# A minibinder against the cyclin-dependent kinases regulatory subunit

The target, a vertebrate cyclin-dependent kinases regulatory subunit: MTLRIAHKQIYYSDKYFEEHYEYRHVMVPRELSKQVPKTHLISEEEWRRLGIQQSLGWVHYMIHEPDLHILLFRRPLPKEQQK

The starting minibinder, 94 residues long: PEVRARVFDYIDEDGEDMLLVLISVKDAPDGQKVRVLITDADTGKPLRKSDDATIINGLIPAVSVPAPKGSKLNIRVTFIDDDGDETKTVTVSQ

Predicted complex (target, then binder):
Amino acid sequence: MTLRIAHKQIYYSDKYFEEHYEYRHVMVPRELSKQVPKTHLISEEEWRRLGIQQSLGWVHYMIHEPDLHILLFRRPLPKEQQK
Amino acid sequence: PEVRARVFDYIDEDGEDMLLVLISVKDAPDGQKVRVLITDADTGKPLRKSDDATIINGLIPAVSVPAPKGSKLNIRVTFIDDDGDETKTVTVSQ
Repeated sequence: MTLRIAHKQIYYSDKYFEEHYEYRHVMVPRELSKQVPKTHLISEEEWRRLGIQQSLGWVHYMIHEPDLHILLFRRPLPKEQQK
Repeated sequence: PEVRARVFDYIDEDGEDMLLVLISVKDAPDGQKVRVLITDADTGKPLRKSDDATIINGLIPAVSVPAPKGSKLNIRVTFIDDDGDETKTVTVSQ
């Protein structure tokens, strides 16, 4: 049975940076996006259960309600890298 | 208030060209109401219905619009006071 292509459907954007944070967005298949609540930001354990694979420290910081399949993440920059 | 925007292209589930628009506002209080209108900069055509939103932590909720990759956008942010009156409009181009 090969009806699911979960890994091919998760897209990770390049990182982009502001003064204190680095950011990225991750797009999951719409079947998985149905598991993303509209009412609260999800925890690391929750997004790992969705199949998202990224390093420690990424925080889901904003719900993109029109397209819940797009998850917006940020992580603080180390002080040495802050501008 | 200073408005900044970042735009990222993607392809949606149906194969449609889309742009993800991320908007931040410096020096705006949490709870500030805004109205967001995104138009194609070359044609002036609205790319989606205008959105009412609330600024939280200097961010307006992200917006997705249908548009070809590389499209230039005008992002119009109108500030709304507690009476519902428009007080200021800022436009940025991306």

The site lay across the target's strands, at Tyr21, Tyr23, His25, Met27, Ile70, Leu72 and Arg74. Loops added Tyr16 through Glu19, Tyr61, Met62, His64, Asp67 and His69, while Arg30 and Ser33 were helical. All structures and binding effects here were computed, and none was measured.

Each candidate was built on the current lead and compared with it. The first lead was the starting binder, which the model could not place reliably on the target.

## The binder's first two strands

The first candidate shortened two side chains on the binder's second strand, with Leu22Ala and Ser24Ala. Neither original residue had contacts that could be assigned. The predicted effect was weaker binding. The position of the binder remained uncertain, so the structure offered no explanation.

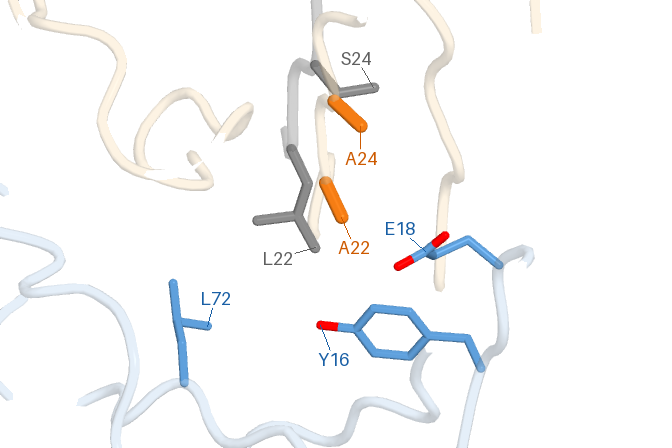
Leu22Ala and Ser24Ala with target Tyr16, Glu18 and Leu72; in the close-ups, old side chains are gray, new ones orange and target residues blue. The close-ups each come from a single predicted structure, whose polar contacts are dashed; some don't hold up in repeat predictions, and the text doesn't count them.

On the first strand, Arg6Gln removed a positive charge and Tyr10Leu an aromatic ring, again from residues with no known partners. The resulting complex was predicted to be looser than with the current lead. It had no trustworthy docking either, and the two swaps could not be told apart.

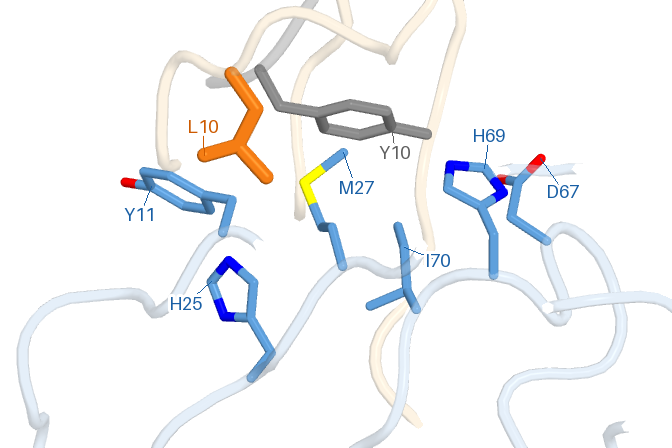
Tyr10Leu with target residues including Met27, Asp67 and Ile70.

Leu20Ala trimmed the second strand, while Ala62Arg put a long, charged side chain in a binder loop. The contacts of both old residues were unknown. The model suggested lower affinity than before. Lost hydrophobic surface or the added bulk could have been responsible, but there was no dependable complex to check against.

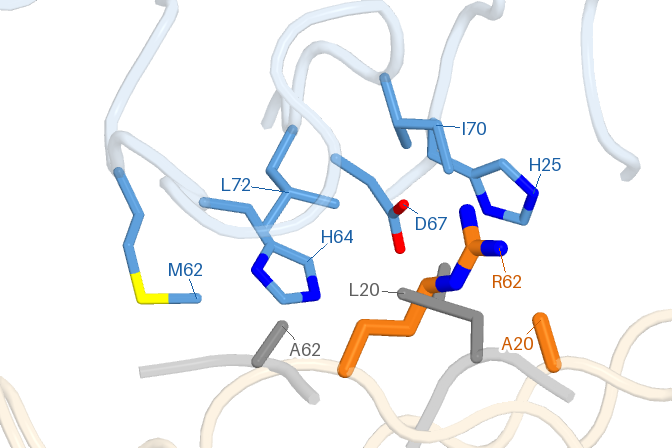
Ala62Arg and Leu20Ala with target residues including His25, His64 and Leu72.

## The loop between the strands

Glu13Trp placed a large ring in the loop joining those strands, and Leu20His made the second strand more polar. Neither old side chain had an established contact. Introduced together, they were predicted to impair binding. The docking stayed unresolved, and the starting sequence remained the lead.

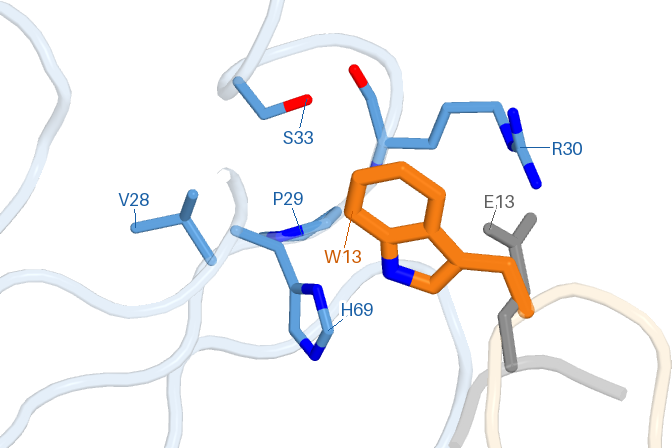
Glu13Trp with target residues including Arg30, Ser33 and His69.

The next candidate removed two negative charges from binder loops, with Glu13Thr and Asp85Asn, at positions whose partners were still undefined. Binding was expected to increase, and this became the current lead. The binder now took up a credible position, with Thr13 against target Arg30 and His69, while Asn85 found no lasting partner. A smaller, neutral residue plausibly fitted that spot better, though the drop in overall negative charge may also have helped.

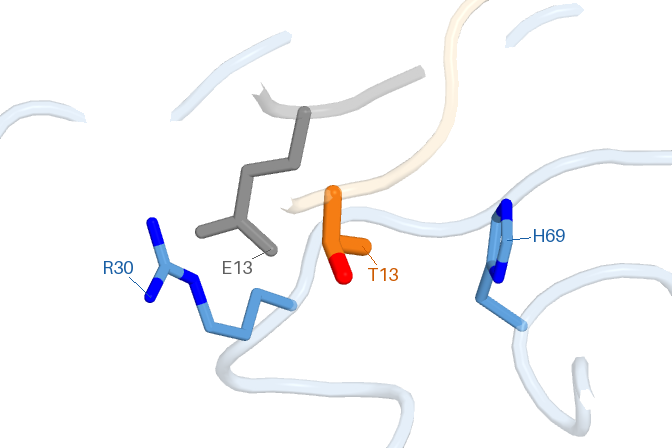
Glu13Thr with target Arg30 and His69.

Thr13Leu then changed that same binder residue beside target Arg30 and His69. It came with Ile60Thr, at a loop residue that only grazed target Met62. Afterwards the binder was predicted to hold on more tightly, and both swaps were carried forward. Leu13 kept both neighbours and added a backbone hydrogen bond to Arg30, while Thr60 still just brushed Met62. Leucine may have seated the loop better against the arginine's aliphatic stem, although its share of the gain was not isolated.

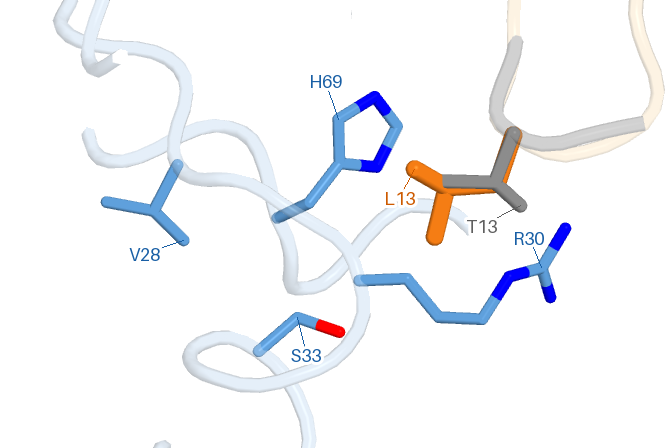
Thr13Leu with target Val28, Arg30, Ser33 and His69.

Asp12Asn neutralized a first-strand residue in slight contact with target Asp67 and His69. Its companion, Asn57Glu, charged a loop residue just within reach of target Arg74. The computed effect was much weaker binding. The model could no longer place the binder with confidence. Both swaps looked electrostatically reasonable, and the earlier contacts did not explain the loss.

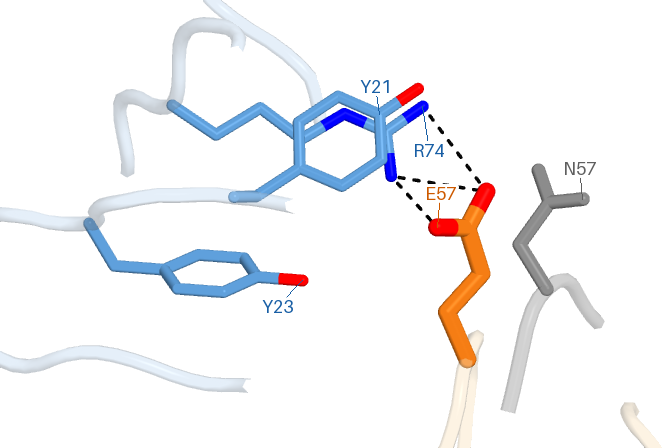
Asn57Glu with target Tyr21, Tyr23 and Arg74.

Leu13Glu restored the original acid where the binder's leucine lay against target Arg30 and His69, and Asp42Lys reversed a loop charge with no steady partner. This complex was modelled as looser than with the current lead. Glu13 still touched Arg30 but lost His69 and the backbone hydrogen bond, and binder Asp14 lost its salt bridge to Arg30. Lys42 stayed free of the target. I would infer that close packing mattered more at position 13 than a charge opposite to the arginine's.

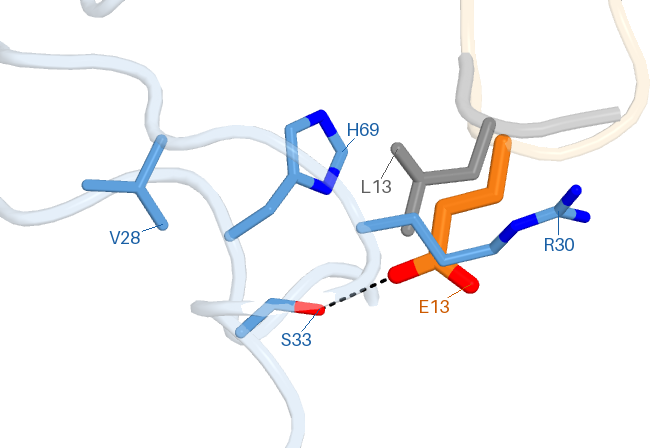
Leu13Glu with target Val28, Arg30, Ser33 and His69.

Leu13Ile changed only the shape of the binder side chain resting on target Arg30 and His69. It was paired with Asp9Leu, at a first-strand position without a regular target contact. The model suggested far lower affinity, and no reliable docking survived. Isoleucine may have fitted poorly, but branching near the backbone was not a sufficient explanation, since threonine had been accommodated. Leu9 could equally have been the cause.

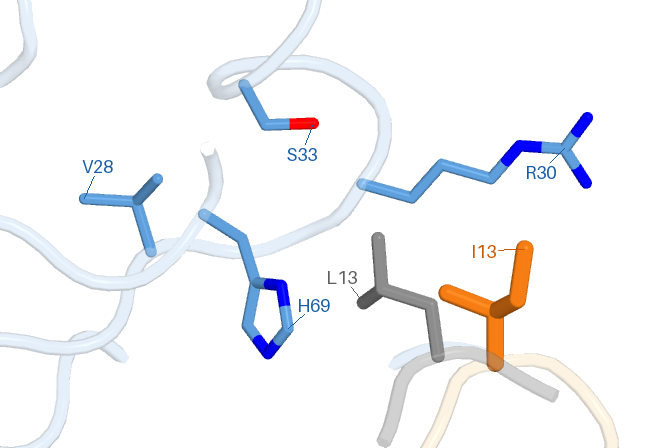
Leu13Ile with target Val28, Arg30, Ser33 and His69.

## The strand face and its flanking loops

Tyr10Lys replaced a binder ring that lay on target Met27, Asp67 and Ile70 and hydrogen-bonded to Asp67. Leu20Phe enlarged a side chain nestled against target His25 and His64. Together they were predicted to impair binding severely, leaving the binder without a defined position. Lysine might pair with Asp67, but it could hardly cover the methionine and isoleucine as a ring did, and phenylalanine may have crowded the histidines.

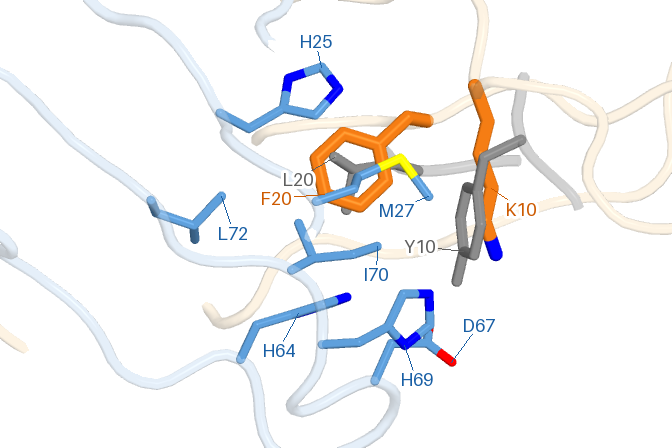
Leu20Phe and Tyr10Lys with target residues including His25, Met27, His64, Asp67 and Ile70.

Ile11Glu charged a first-strand residue that had no consistent partner, and Ala62Pro stiffened a binder loop where alanine met target His64. Binding was expected to decrease. Glu11 made a backbone hydrogen bond to target His69, Pro62 lay against target Leu72, and binder Leu20 reached target Ile70. However, binder Arg6 lost its hydrogen bond to the target's Phe17 backbone and its salt bridge to Glu18, and binder Asp14 let go of Arg30. The binder seemed to have shifted, giving up polar anchors worth more than its new contacts.

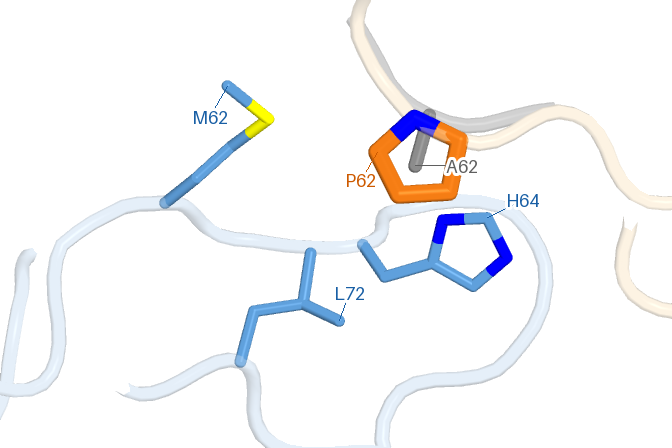
Ala62Pro with target Met62, His64 and Leu72.

Ser24Gly removed the binder hydroxyl that hydrogen-bonded to target Glu18, and Leu59Ile reshaped a loop residue lying against target Tyr23 and Tyr61. After these swaps the predicted hold was far looser, and the docking became uncertain. Glycine may have loosened the strand besides forfeiting the bond, and isoleucine may have met the two rings less well.

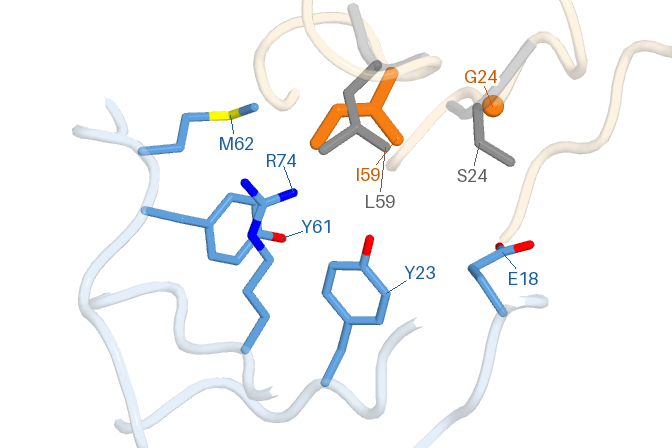
Leu59Ile and Ser24Gly, laid onto the earlier design's pose, with target residues including Glu18, Tyr23 and Tyr61.

Phe8Ser took away a first-strand ring that rested on target Tyr16 and His25. Leu13Asp put a short acid in place of the binder's leucine at target Arg30 and His69. The predicted effect was much weaker binding, with no credible arrangement of the two chains. Both swaps removed nonpolar contact surface, so either could have accounted for it.

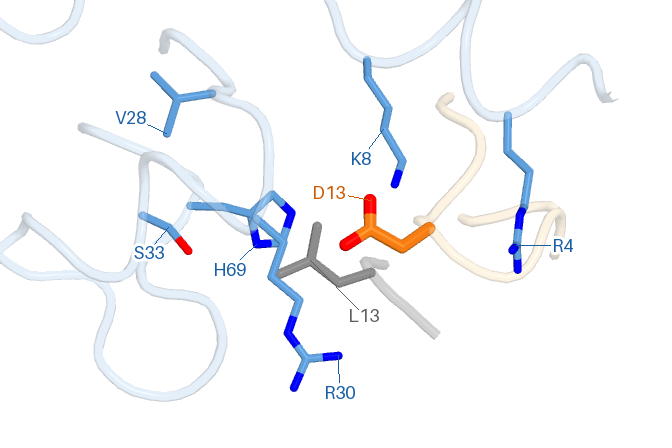
Leu13Asp with target residues including Arg30, Ser33 and His69.

Asp9Lys reversed the charge of a binder residue with no settled contact, and Asp14Glu lengthened the loop acid paired with target Arg30. The complex was predicted to be looser than with the current lead. Yet Glu14 kept the salt bridge and Lys9 engaged nothing steadily, so the contacts left this result unexplained.

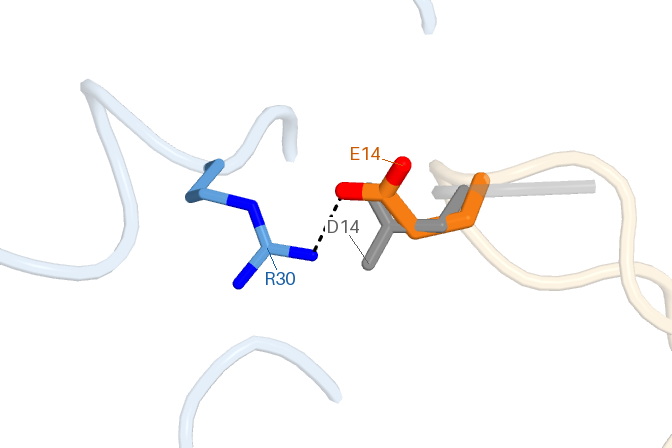
Asp14Glu with target Arg30, the old binder laid onto the new pose.

## The surface from Tyr16 to Arg74, and across to Arg30

Asn57Glu returned, at the binder residue that skimmed target Arg74, this time with Ser50Ala at a loop position lacking any stable contact. The model suggested higher affinity than before, and this candidate became the current lead. Glu57 formed a salt bridge with Arg74, while Ala50 stayed out of the interface. The charge pair was the natural explanation, but the same swap had fared very badly beside Asp12Asn, so any benefit apparently depended on its context.

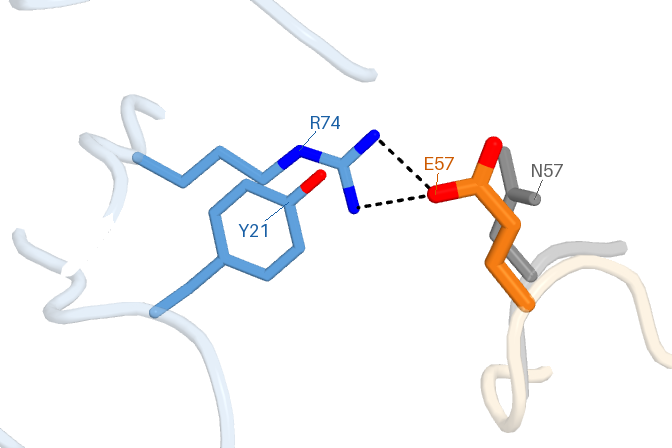
Asn57Glu with target Tyr21 and Arg74.

Leu20Asp and Ser24Asp put two acids on the binder's second strand. The leucine had lain against target His25 and His64, and in this lead the serine only brushed target Glu18. The pair was predicted to impair binding greatly, and the model lost confidence in the docking. Asp20 would have traded packing for a partly buried charge, and Asp24 may have repelled Glu18.

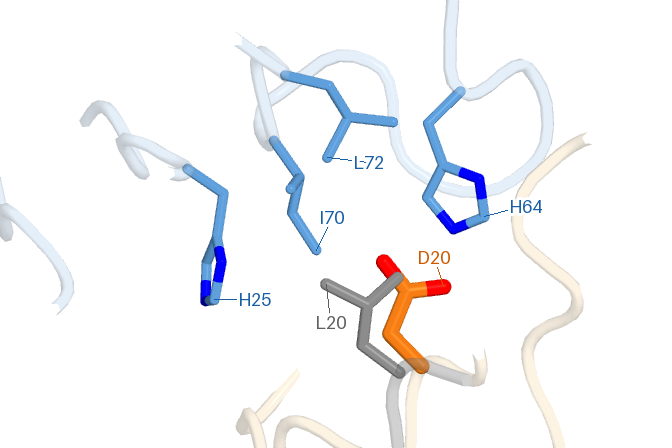
Leu20Asp, laid onto the earlier design's pose, with target His25, His64, Ile70 and Leu72.

Leu13Glu and Glu57Asn reverted two binder residues, one packed against target Arg30 and His69, the other salt-bridged to target Arg74. Binding was expected to fall sharply, and the binder could not be reliably positioned. Giving up a hold on each arginine probably contributed. Still, the earlier candidate with Glu13 and Asn57 had stayed docked, so those residues alone were not the whole story.

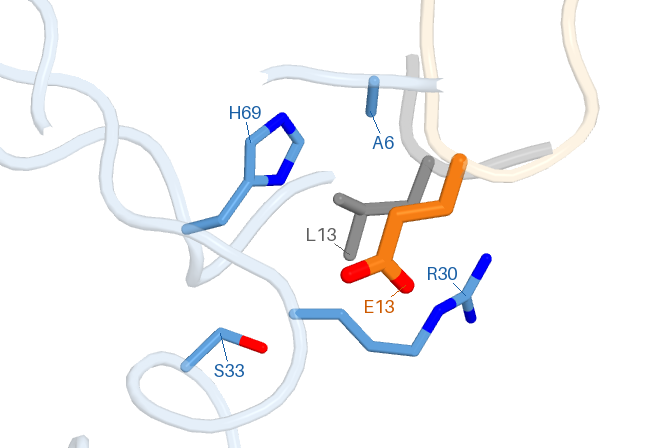
Leu13Glu, laid onto the earlier design's pose, with target residues including Arg30, Ser33 and His69.

Asp12Asn was tried again, with the binder's aspartate now close to the like charge of target Asp67. It came with Leu22Phe, at a second-strand residue that leaned on target Tyr16. The binder was then predicted to hold on more tightly, and both swaps entered the current lead.

Asn12 lightly touched target Asp67 and His69, and Phe22 spread across target Tyr16, Glu18 and Tyr23. Binder Ser24 settled against Glu18 and Leu59 against Tyr23. In exchange, binder Leu59 left target Met62, Ala62 left target His64, and Ser64 lost a hydrogen bond to target Asp67. Broader aromatic packing and relief of repulsion could both have helped. Notably, Asn12 and Glu57 now coexisted, so their earlier poor showing was no fixed incompatibility.

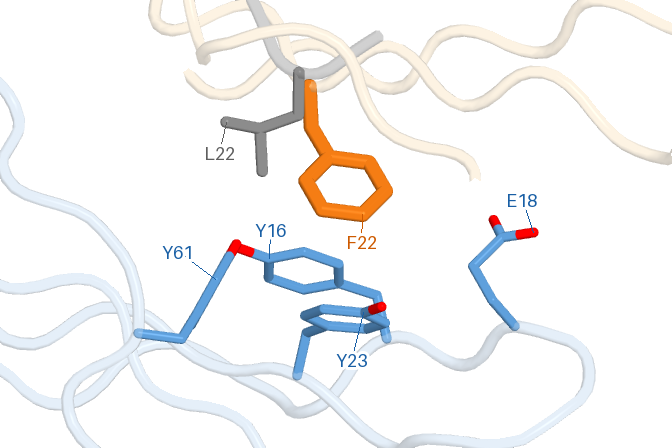
Leu22Phe with target Tyr16, Glu18, Tyr23 and Tyr61.

Leu13Met offered a more flexible binder side chain to target Arg30 and His69, and Leu59Gln made the residue against target Tyr23 and Tyr61 polar. The expected effect was weaker binding. Met13 preserved leucine's contacts, whereas Gln59 kept Tyr23 but lost Tyr61, and binder Phe22 came away from Glu18. Binder Arg4 gained a hydrogen bond to the target's Phe17 backbone, and Glu57 reached target Tyr21, evidently without compensating. Glutamine's poorer cover of the tyrosines seemed the likelier cause, though methionine could not be cleared.

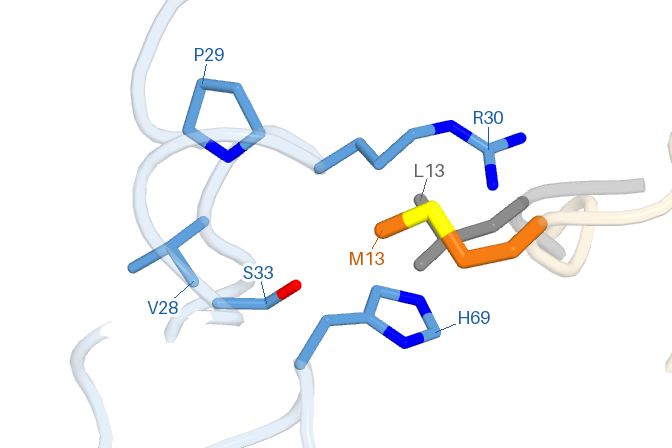
Leu13Met with target residues including Arg30, Ser33 and His69.

## The resulting interface

The best design overall was the candidate that introduced Asp12Asn and Leu22Phe: PEVRARVFDYINLDGEDMLLVFISVKDAPDGQKVRVLITDADTGKPLRKADDATIIEGLTPAVSVPAPKGSKLNIRVTFIDDDGNETKTVTVSQ

It also carried Glu13Leu, Ser50Ala, Asn57Glu, Ile60Thr and Asp85Asn relative to the start. Its predicted binding was far stronger than the starting binder's, and its interface was modelled with confidence.

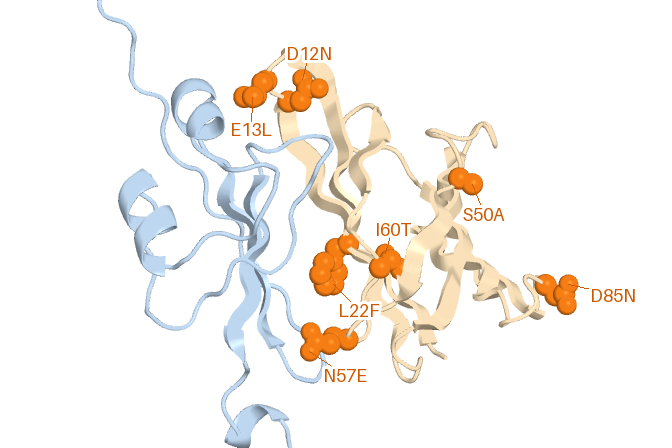
The whole final complex, with the target pale blue, the binder pale orange and the side chains that differ from the start as orange spheres.

## What the target wants from a binder

Every candidate combined two swaps, so preferences at single positions remain inferences. The predictions favored an aromatic and hydrophobic face, with binder Phe8 on target Tyr16 and His25, and Phe22 on Tyr16, Glu18 and Tyr23. Binder Tyr10 suited target Met27 and Ile70 while offering a hydroxyl to Asp67. Leucine was preferred at binder position 20 against target His25 and His64, at 59 against Tyr23 and Tyr61, and at 13 against Arg30 and His69.

Around that face, the predictions favored complementary polar groups. Binder Arg4 and Arg6 paired with target Glu18, Arg6 also bonded to the Phe17 backbone, and binder Ser24 donated a hydrogen bond to Glu18. Binder Glu57 met target Arg74, binder Ser64 bonded to target His64, and a neutral Asn12 sat beside target Asp67.

They argued against stripping the rings from binder positions 8 and 10, placing acids at 13, 20 or 24, and replacing the three contact leucines, even conservatively. An opposite charge nearby did not appear to make up for lost packing.